Scientist: What surface of the target does this binder cover? The target is a CULT domain-containing protein from an alphaproteobacterium, and the binder is a nanobody of 114 residues. Both chains are numbered sequentially from their first residue.
Target sequence: MLESDIQGKPSSDVNESLSDDDRLFCAACGHPITRSAHAVARRGTHEHTVFNPMGRLFVIRCFSRATGAAAWGDATTEFSWFPGFAWQYALCRGCAEHIGWVYTNADSAFFGLIRQALTDRPKR
Starting nanobody, the first parent sequence: QVQLVETGGGLVQPGGSLRLSCTASGFTFSKYDMTWYRQAPGKQRELVAVISYSGSQTNYTDSVRGRFTISRDNTKNMVYLQMNSLKPEDTAVYYCNVAGSNSWGQGTQVTVSS

The two are predicted to dock like this:
């Protein structure tokens, strides 16, 4: 069960998606994952550049909802980029590809999705 | 280019064990979390196990927890899946992969049958 955050949708990110169709799709398989309208800020911004200690870089975008993504595995707080949240892998429901993480605490949840795992053009 | 070669599959009786190996090349192996997936005929590919880049964290799908162990050797660019107490529902083609990657090898067949 998801609970809304005090810091809801960022107004600036919503302005970038002025078209009728704001859907975002799995870049690997085209499955619908989320919408730009679900973009939120966490720790002050929607998009974060993070890395593991060995230098693998991720650019992640935060969303309040991602019905096309599924949480996988046990949640853990170890090495969480978002203090106070446990994380699980988030997988595409269409192809099972790792597309980010689901972050949860006692009251709320959000998705940190890898920018390159999402596309606004699902089939070319 | 990323190359992943899975070996160690075979036919085994229920309750038996197999150890799968994956040889990785074409990328800096120690920077990446590694995964094992499996796909049974007619089913969607499913994530079975994950191991962090250093090997310090692992996670498993519920149906294999306590029976399968993922491990890695960063000096040999290898990832392993030790499969114990095998059941007929473990029958599938098993694939290793780089977390967040869309490159797939041919996999290795595991068949659990009496």

Colleague: It covers a mostly polar surface with an aromatic center. On the target, W72, Y89 and L91 form the greasy middle, D74 and E78 make one side acidic, N52, M54 and R56 line another stretch, and A96, E97 and H98 sit in a loop. From the binder, framework L47 and CDR2 V50 pack on W72, CDR2 N59 reaches D74, framework R65 forms a salt bridge with D74, and CDR1 Y32 lies against R56. All of this is modelled: each verdict on binding comes from a computed estimate of interface quality, and none from a measurement.

Scientist: Start in CDR3, with G100A+S101I. What do these replacements do?

Colleague: The mutant is predicted to bind much worse, so the parent sequence stays. In the parent, G100 lightly touches the target's R56 and H98, and S101 brushes E97. The model finds no reliable placement for the mutant, so there are no new contacts to compare. One possible reason is that isoleucine puts a greasy side chain where a small polar one sat near charged E97, but the pair can't be separated.

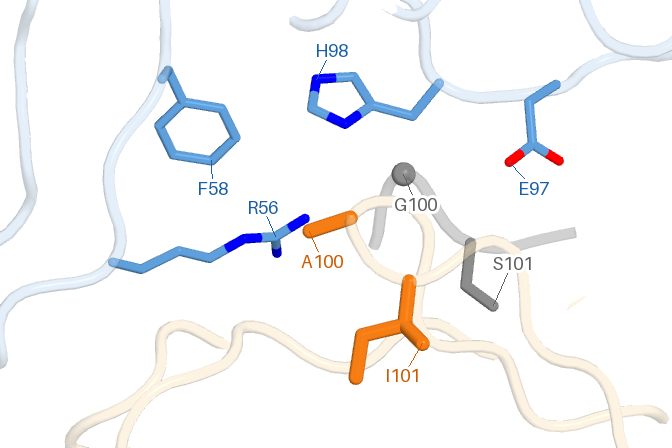
G100A+S101I laid onto the parent pose, with old side chains gray, new ones orange, and target residues R56, F58, E97 and H98 in blue. Dashes in these pictures mark polar contacts in a single prediction; the description keeps to bonds found in a majority of the models.

Scientist: Next is N59D in CDR2, together with G100F in CDR3.

Colleague: Much weaker binding is predicted, and the parent sequence is kept. N59 packs on the target's W72, G73 and D74, and its side chain hydrogen-bonds to the backbone of D74. Aspartate would bring a negative charge close to acidic D74, which may contribute. Phenylalanine also replaces the tiny G100, and with no trustworthy pose, neither change can be blamed alone.

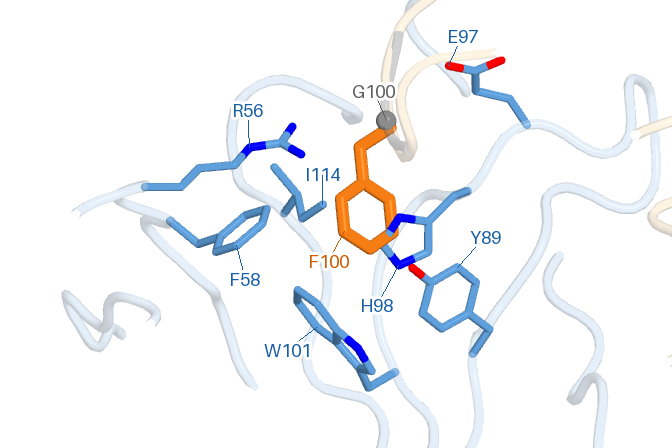
G100F laid onto the parent pose, near target residues R56, E97, H98 and I114.

Scientist: What about Q57R in CDR2 with G100L in CDR3?

Colleague: This mutant is predicted to bind better and becomes the parent sequence, carrying R57 and L100. Q57 had a hydrogen bond to the target's E78 and packed on E78 and F79; R57 only grazes T76, E78 and F79. L100 does more than G100 did: its backbone hydrogen-bonds to E97, and its side chain packs on I114 and A117. Nearby, A99 shifts its packing from Y89 to H98. The new greasy contact is a plausible source of the gain, though the two replacements arrive together.

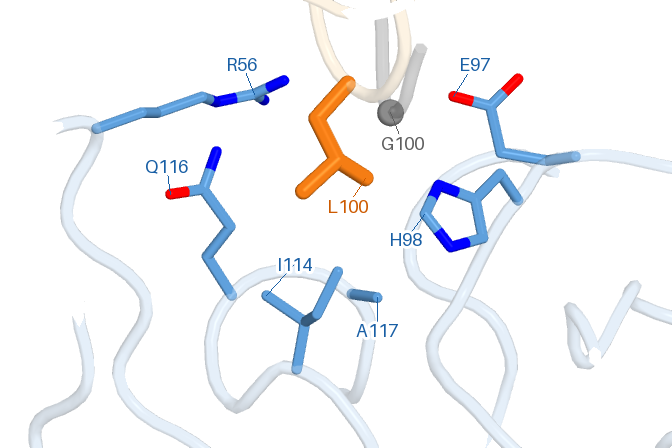
G100L beside target residues E97, H98, I114 and A117.

Scientist: Now Y53Q in CDR2, paired with N102V in CDR3.

Colleague: Predicted binding is much worse, so both are dropped. Y53 packs on the target's P53 and M54, while N102 has only slight contact with A28. Glutamine lacks the aromatic ring that covers those two residues, which may matter, but the mutant has no dependable pose and the pair leaves the cause open.

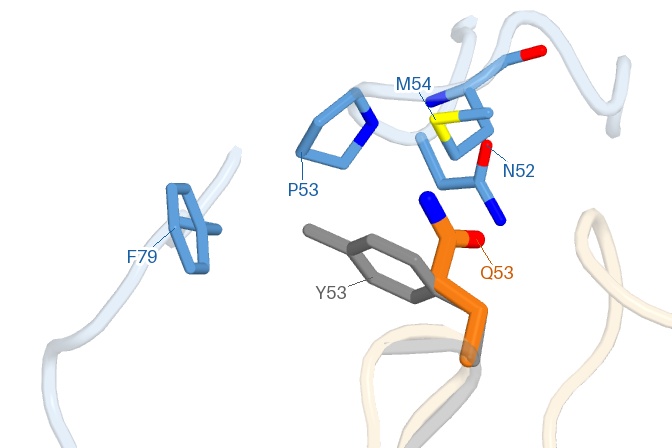
Y53Q laid onto the parent pose, near target residues N52, P53, M54 and F79.

Scientist: And S30R in CDR1 with Y53L in CDR2?

Colleague: Again the mutant is predicted to bind much more weakly, and the parent sequence stands. S30 just reaches the target's M54, and Y53 packs on P53 and M54. Leucine is greasy but not aromatic, and arginine adds bulk and charge next to M54. The model can't place this complex confidently, so the contacts don't say which change hurts.

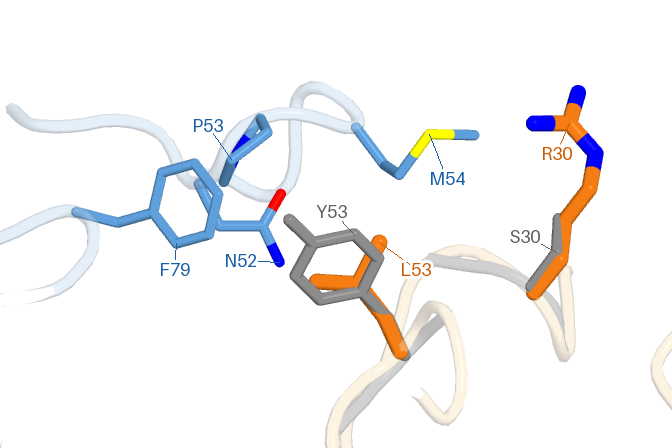
S30R+Y53L laid onto the parent pose, near target residues N52, P53, M54 and F79.

Scientist: Try D33I in CDR1 with L100S in CDR3.

Colleague: That is predicted to bind far worse, and neither replacement is kept. D33 hydrogen-bonds to the target's Y89, which isoleucine's side chain cannot do. L100 packs on I114 and A117, and serine is smaller and polar. Either loss could weaken the interface; without a reliable pose, their shares are unknown.

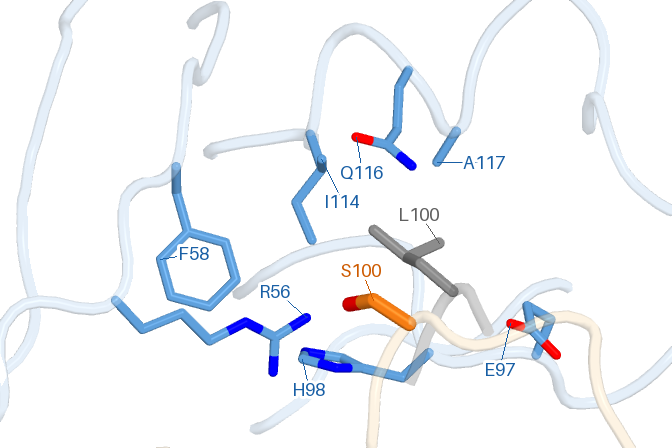
L100S laid onto the parent pose, near target residues E97, H98, I114 and A117.

Scientist: What happens with S30D in CDR1 and A99P in CDR3?

Colleague: The mutant is predicted to bind more tightly, so D30 and P99 join R57 and L100 in the parent sequence. The contacts don't explain why. D30 touches the target's M54 as lightly as S30 did. P99 keeps the backbone hydrogen bond to R56 and the packing on H98, while neighboring L100 loses its contact with A117. Which replacement helps is also unresolved.

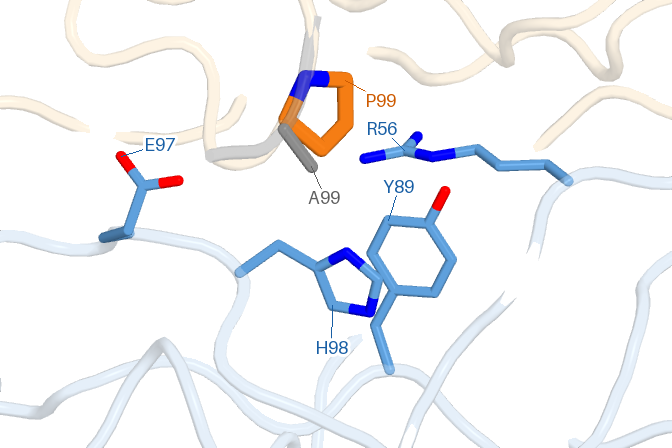
A99P beside target residues R56, Y89, E97 and H98.

Scientist: Y53F in CDR2 comes alone. It removes only the tyrosine's hydroxyl.

Colleague: It is predicted to bind worse, and Y53 remains. The ring still packs on the target's P53 and M54, just as before. As a single replacement, it does tie the loss to this position, and the hydroxyl is the only chemical difference. Yet the parent shows no hydrogen bond from it to the target, so the contacts leave the drop unexplained.

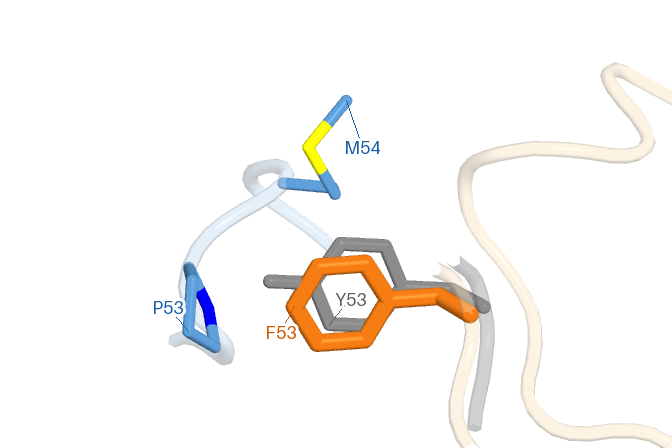
Y53F beside target residues P53 and M54.

Scientist: Then N59F in CDR2 with L100G in CDR3, which restores the original glycine.

Colleague: Much worse binding is predicted, and the parent sequence holds. N59 packs on the target's W72, G73 and D74 and hydrogen-bonds to D74's backbone; phenylalanine's side chain cannot make that bond. L100 packs on E97 and I114, and glycine has no side chain to do so. Both losses are plausible causes, but no confident model of the mutant exists to weigh them.

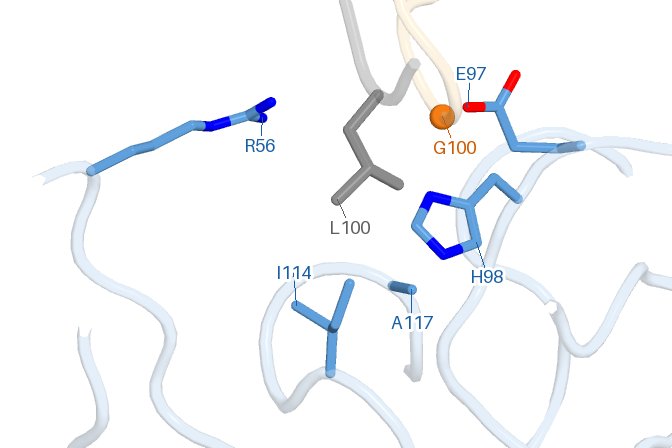
L100G laid onto the parent pose, near target residues R56, E97, H98 and I114.

Scientist: N59R is on its own. Could a positive charge suit acidic D74?

Colleague: The prediction is much weaker binding, so N59 stays. Here the fault lies with one replacement. Opposite charge alone evidently isn't enough in the model. A likely reason is that the longer arginine doesn't fit where compact, neutral asparagine packs on the target's W72, G73 and D74 and bonds to D74's backbone. The mutant's pose is too uncertain to show what arginine does instead.

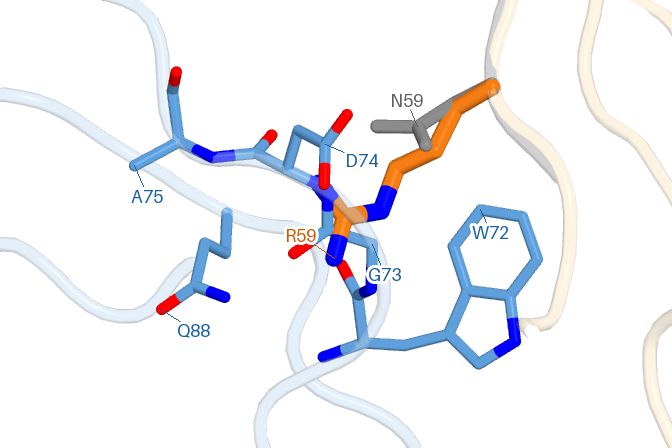
N59R laid onto the parent pose, near target residues W72, G73, D74 and Q88.

Scientist: How about N59I in CDR2 with S101D in CDR3?

Colleague: This mutant is predicted to bind much worse and is set aside. Isoleucine could offer greasy contact but not N59's side-chain hydrogen bond to the target's D74 backbone, a likely cost. S101 has no steady contact with the target in this parent, so its part is unclear, and the model offers no firm pose to settle it.

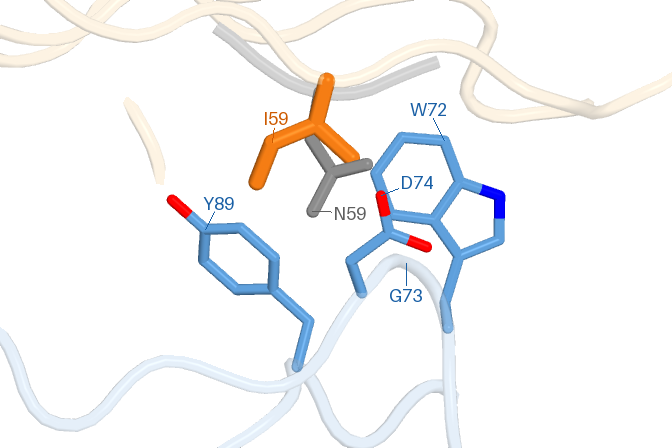
N59I beside target residues W72, G73, D74 and Y89.

Scientist: Back to position 53, with Y53P alone.

Colleague: It is predicted to bind better, and P53 enters the parent sequence beside D30, R57, P99 and L100. The direct contact actually shrinks: Y53 packed on the target's P53 and M54, whereas the binder's P53 packs on M54 only. Elsewhere, framework L47 gains packing on Y89. That may contribute, but the gain can't be read from the contacts at position 53.

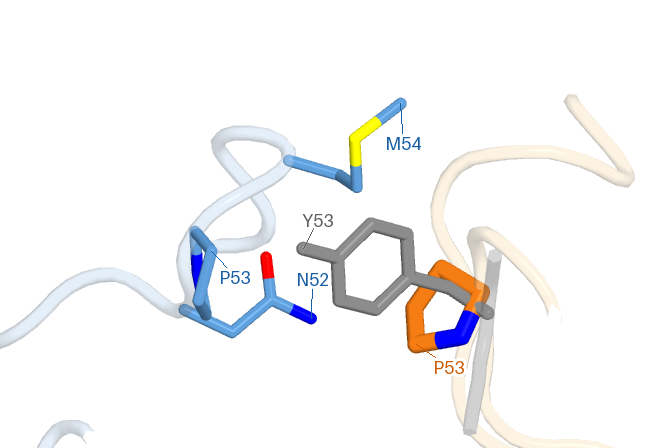
Y53P beside target residues N52, P53 and M54.

Scientist: Two CDR1 replacements next: D30T+Y32F.

Colleague: The mutant is predicted to bind about as well as the parent sequence, which is therefore retained. T30 still just touches the target's M54, and F32 still packs on R56. Keeping the aromatic ring against R56 may be enough there, with the hydroxyl mattering little, although two small opposing effects could also cancel.

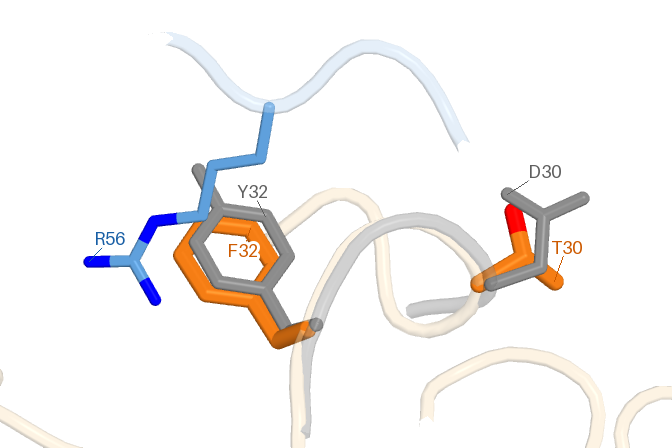
D30T+Y32F beside target residue R56.

Scientist: Now K31G in CDR1 with L100I in CDR3.

Colleague: Predicted binding falls sharply, so neither is carried forward. K31's backbone hydrogen-bonds to the target's N52, and its side chain to the backbone of M54; G31 only skims both residues. I100 loses L100's backbone hydrogen bond to E97 and its packing on E97 and Q116. It keeps I114 and adds F58 and H98. Lost hydrogen bonds at both positions fit the result, but can't be apportioned.

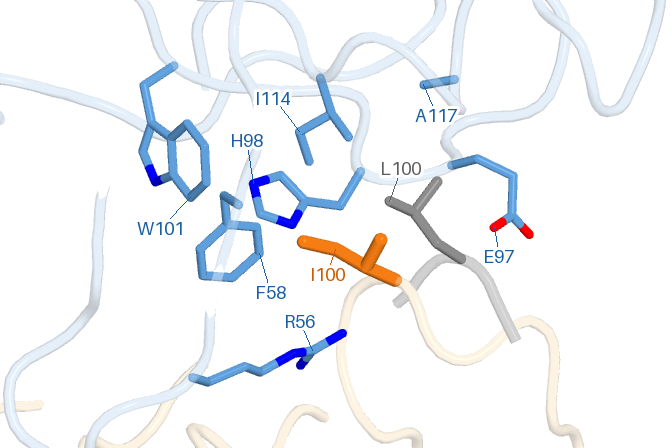
L100I beside target residues F58, E97, H98 and I114.

Scientist: N59V in CDR2 and L100K in CDR3?

Colleague: They are predicted to bind much more weakly together, and the parent sequence remains. V59 still packs on the target's W72 and G73 but loses D74, including the hydrogen bond to its backbone. K100 keeps its own backbone bond to E97 and some packing on I114, but loses the packing on E97 and Q116. R57 gains contact with T76, while L47 loses Y89. Valine's inability to replace asparagine's polar contact is a reasonable partial explanation.

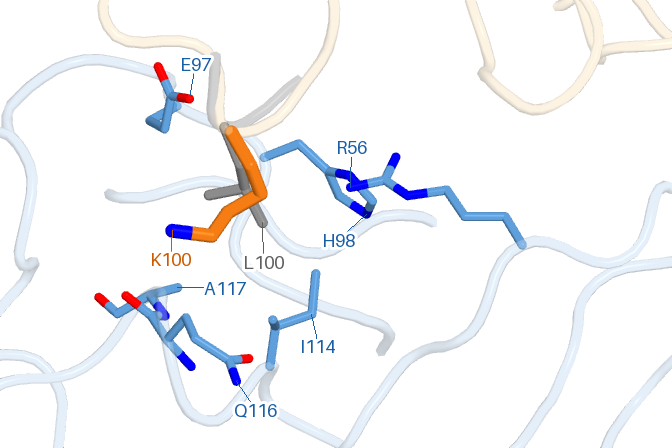
L100K beside target residues E97, H98, I114 and Q116.

Scientist: L100K again, this time with P53M in CDR2.

Colleague: Much worse binding is predicted here too, and both are rejected. M53 packs on the target's N52 and M54, slightly more contact than P53 makes. K100, however, loses the backbone bond to E97 and the packing on I114, and lies near R56, where like charges should repel. K31's backbone bond to N52 and L47's packing on Y89 also disappear. The charge clash is a likely contributor, not a proven sole cause.

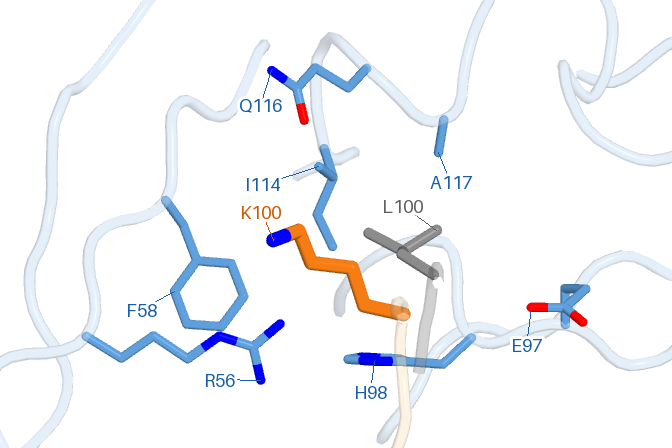
L100K beside target residues R56, F58, E97 and I114.

Scientist: Last, K31L in CDR1 with R57D in CDR2.

Colleague: The mutant is predicted to bind much worse, leaving the parent sequence unchanged. L31 packs on the target's M54 but loses both K31 hydrogen bonds, to N52 and to M54's backbone. R57 packs on F79; D57 instead puts a negative charge near acidic E78. Lost bonds and like-charge repulsion both fit, without showing which dominates.

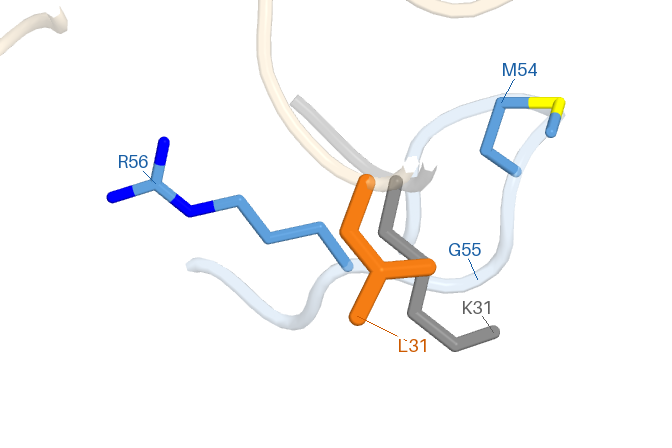
K31L beside target residues M54, G55 and R56.

Scientist: So which sequence is the overall best?

Colleague: The one carrying S30D+Y53P+Q57R+A99P+G100L, predicted to bind far better than the starting nanobody.
Final sequence: QVQLVETGGGLVQPGGSLRLSCTASGFTFDKYDMTWYRQAPGKQRELVAVISPSGSRTNYTDSVRGRFTISRDNTKNMVYLQMNSLKPEDTAVYYCNVPLSNSWGQGTQVTVSS

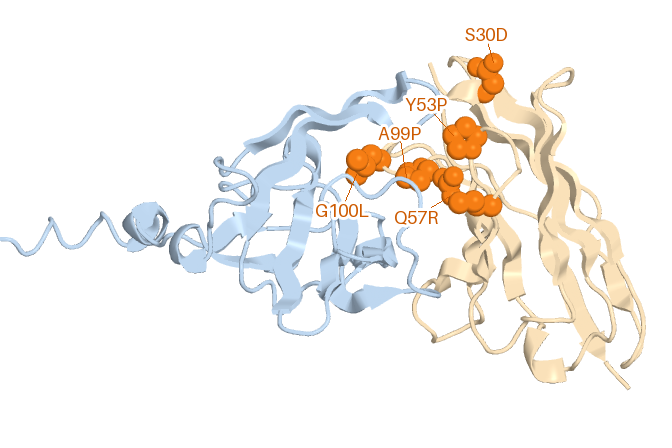
The whole final complex, with the target pale blue, the binder pale orange, and the side chains that differ from the start shown as orange spheres.

Scientist: What does this target want from a binder, then?

Colleague: At position 59, the predictions favor asparagine, compact and polar, against W72 and D74. Arginine fails there alone, and aspartate, phenylalanine, isoleucine and valine all fail in pairs. At 100 they favor leucine, packed by I114 near E97. Alanine, phenylalanine, serine, glycine, isoleucine and lysine all do badly there, but always with a partner, and leucine itself arrived with R57.

At 53, proline beats tyrosine, and tyrosine beats phenylalanine, each as a single replacement, so more packing isn't a reliable guide. Position 31 seems to want lysine for its hydrogen bonds to N52 and M54, and 32 an aromatic ring on R56. D33 is worth keeping for its bond to Y89, though its only replacement was paired. Near E78, arginine at 57 looks safer than aspartate, again from paired changes. The benefit of D30 and P99 remains shared and unexplained.

L47, V50 and R65 were never varied, but their contacts with W72, Y89 and D74 argue for leaving them alone. Above all, avoid trading N59's polar contact for grease or charge, and avoid placing positive charge near R56 or negative charge near D74 and E78.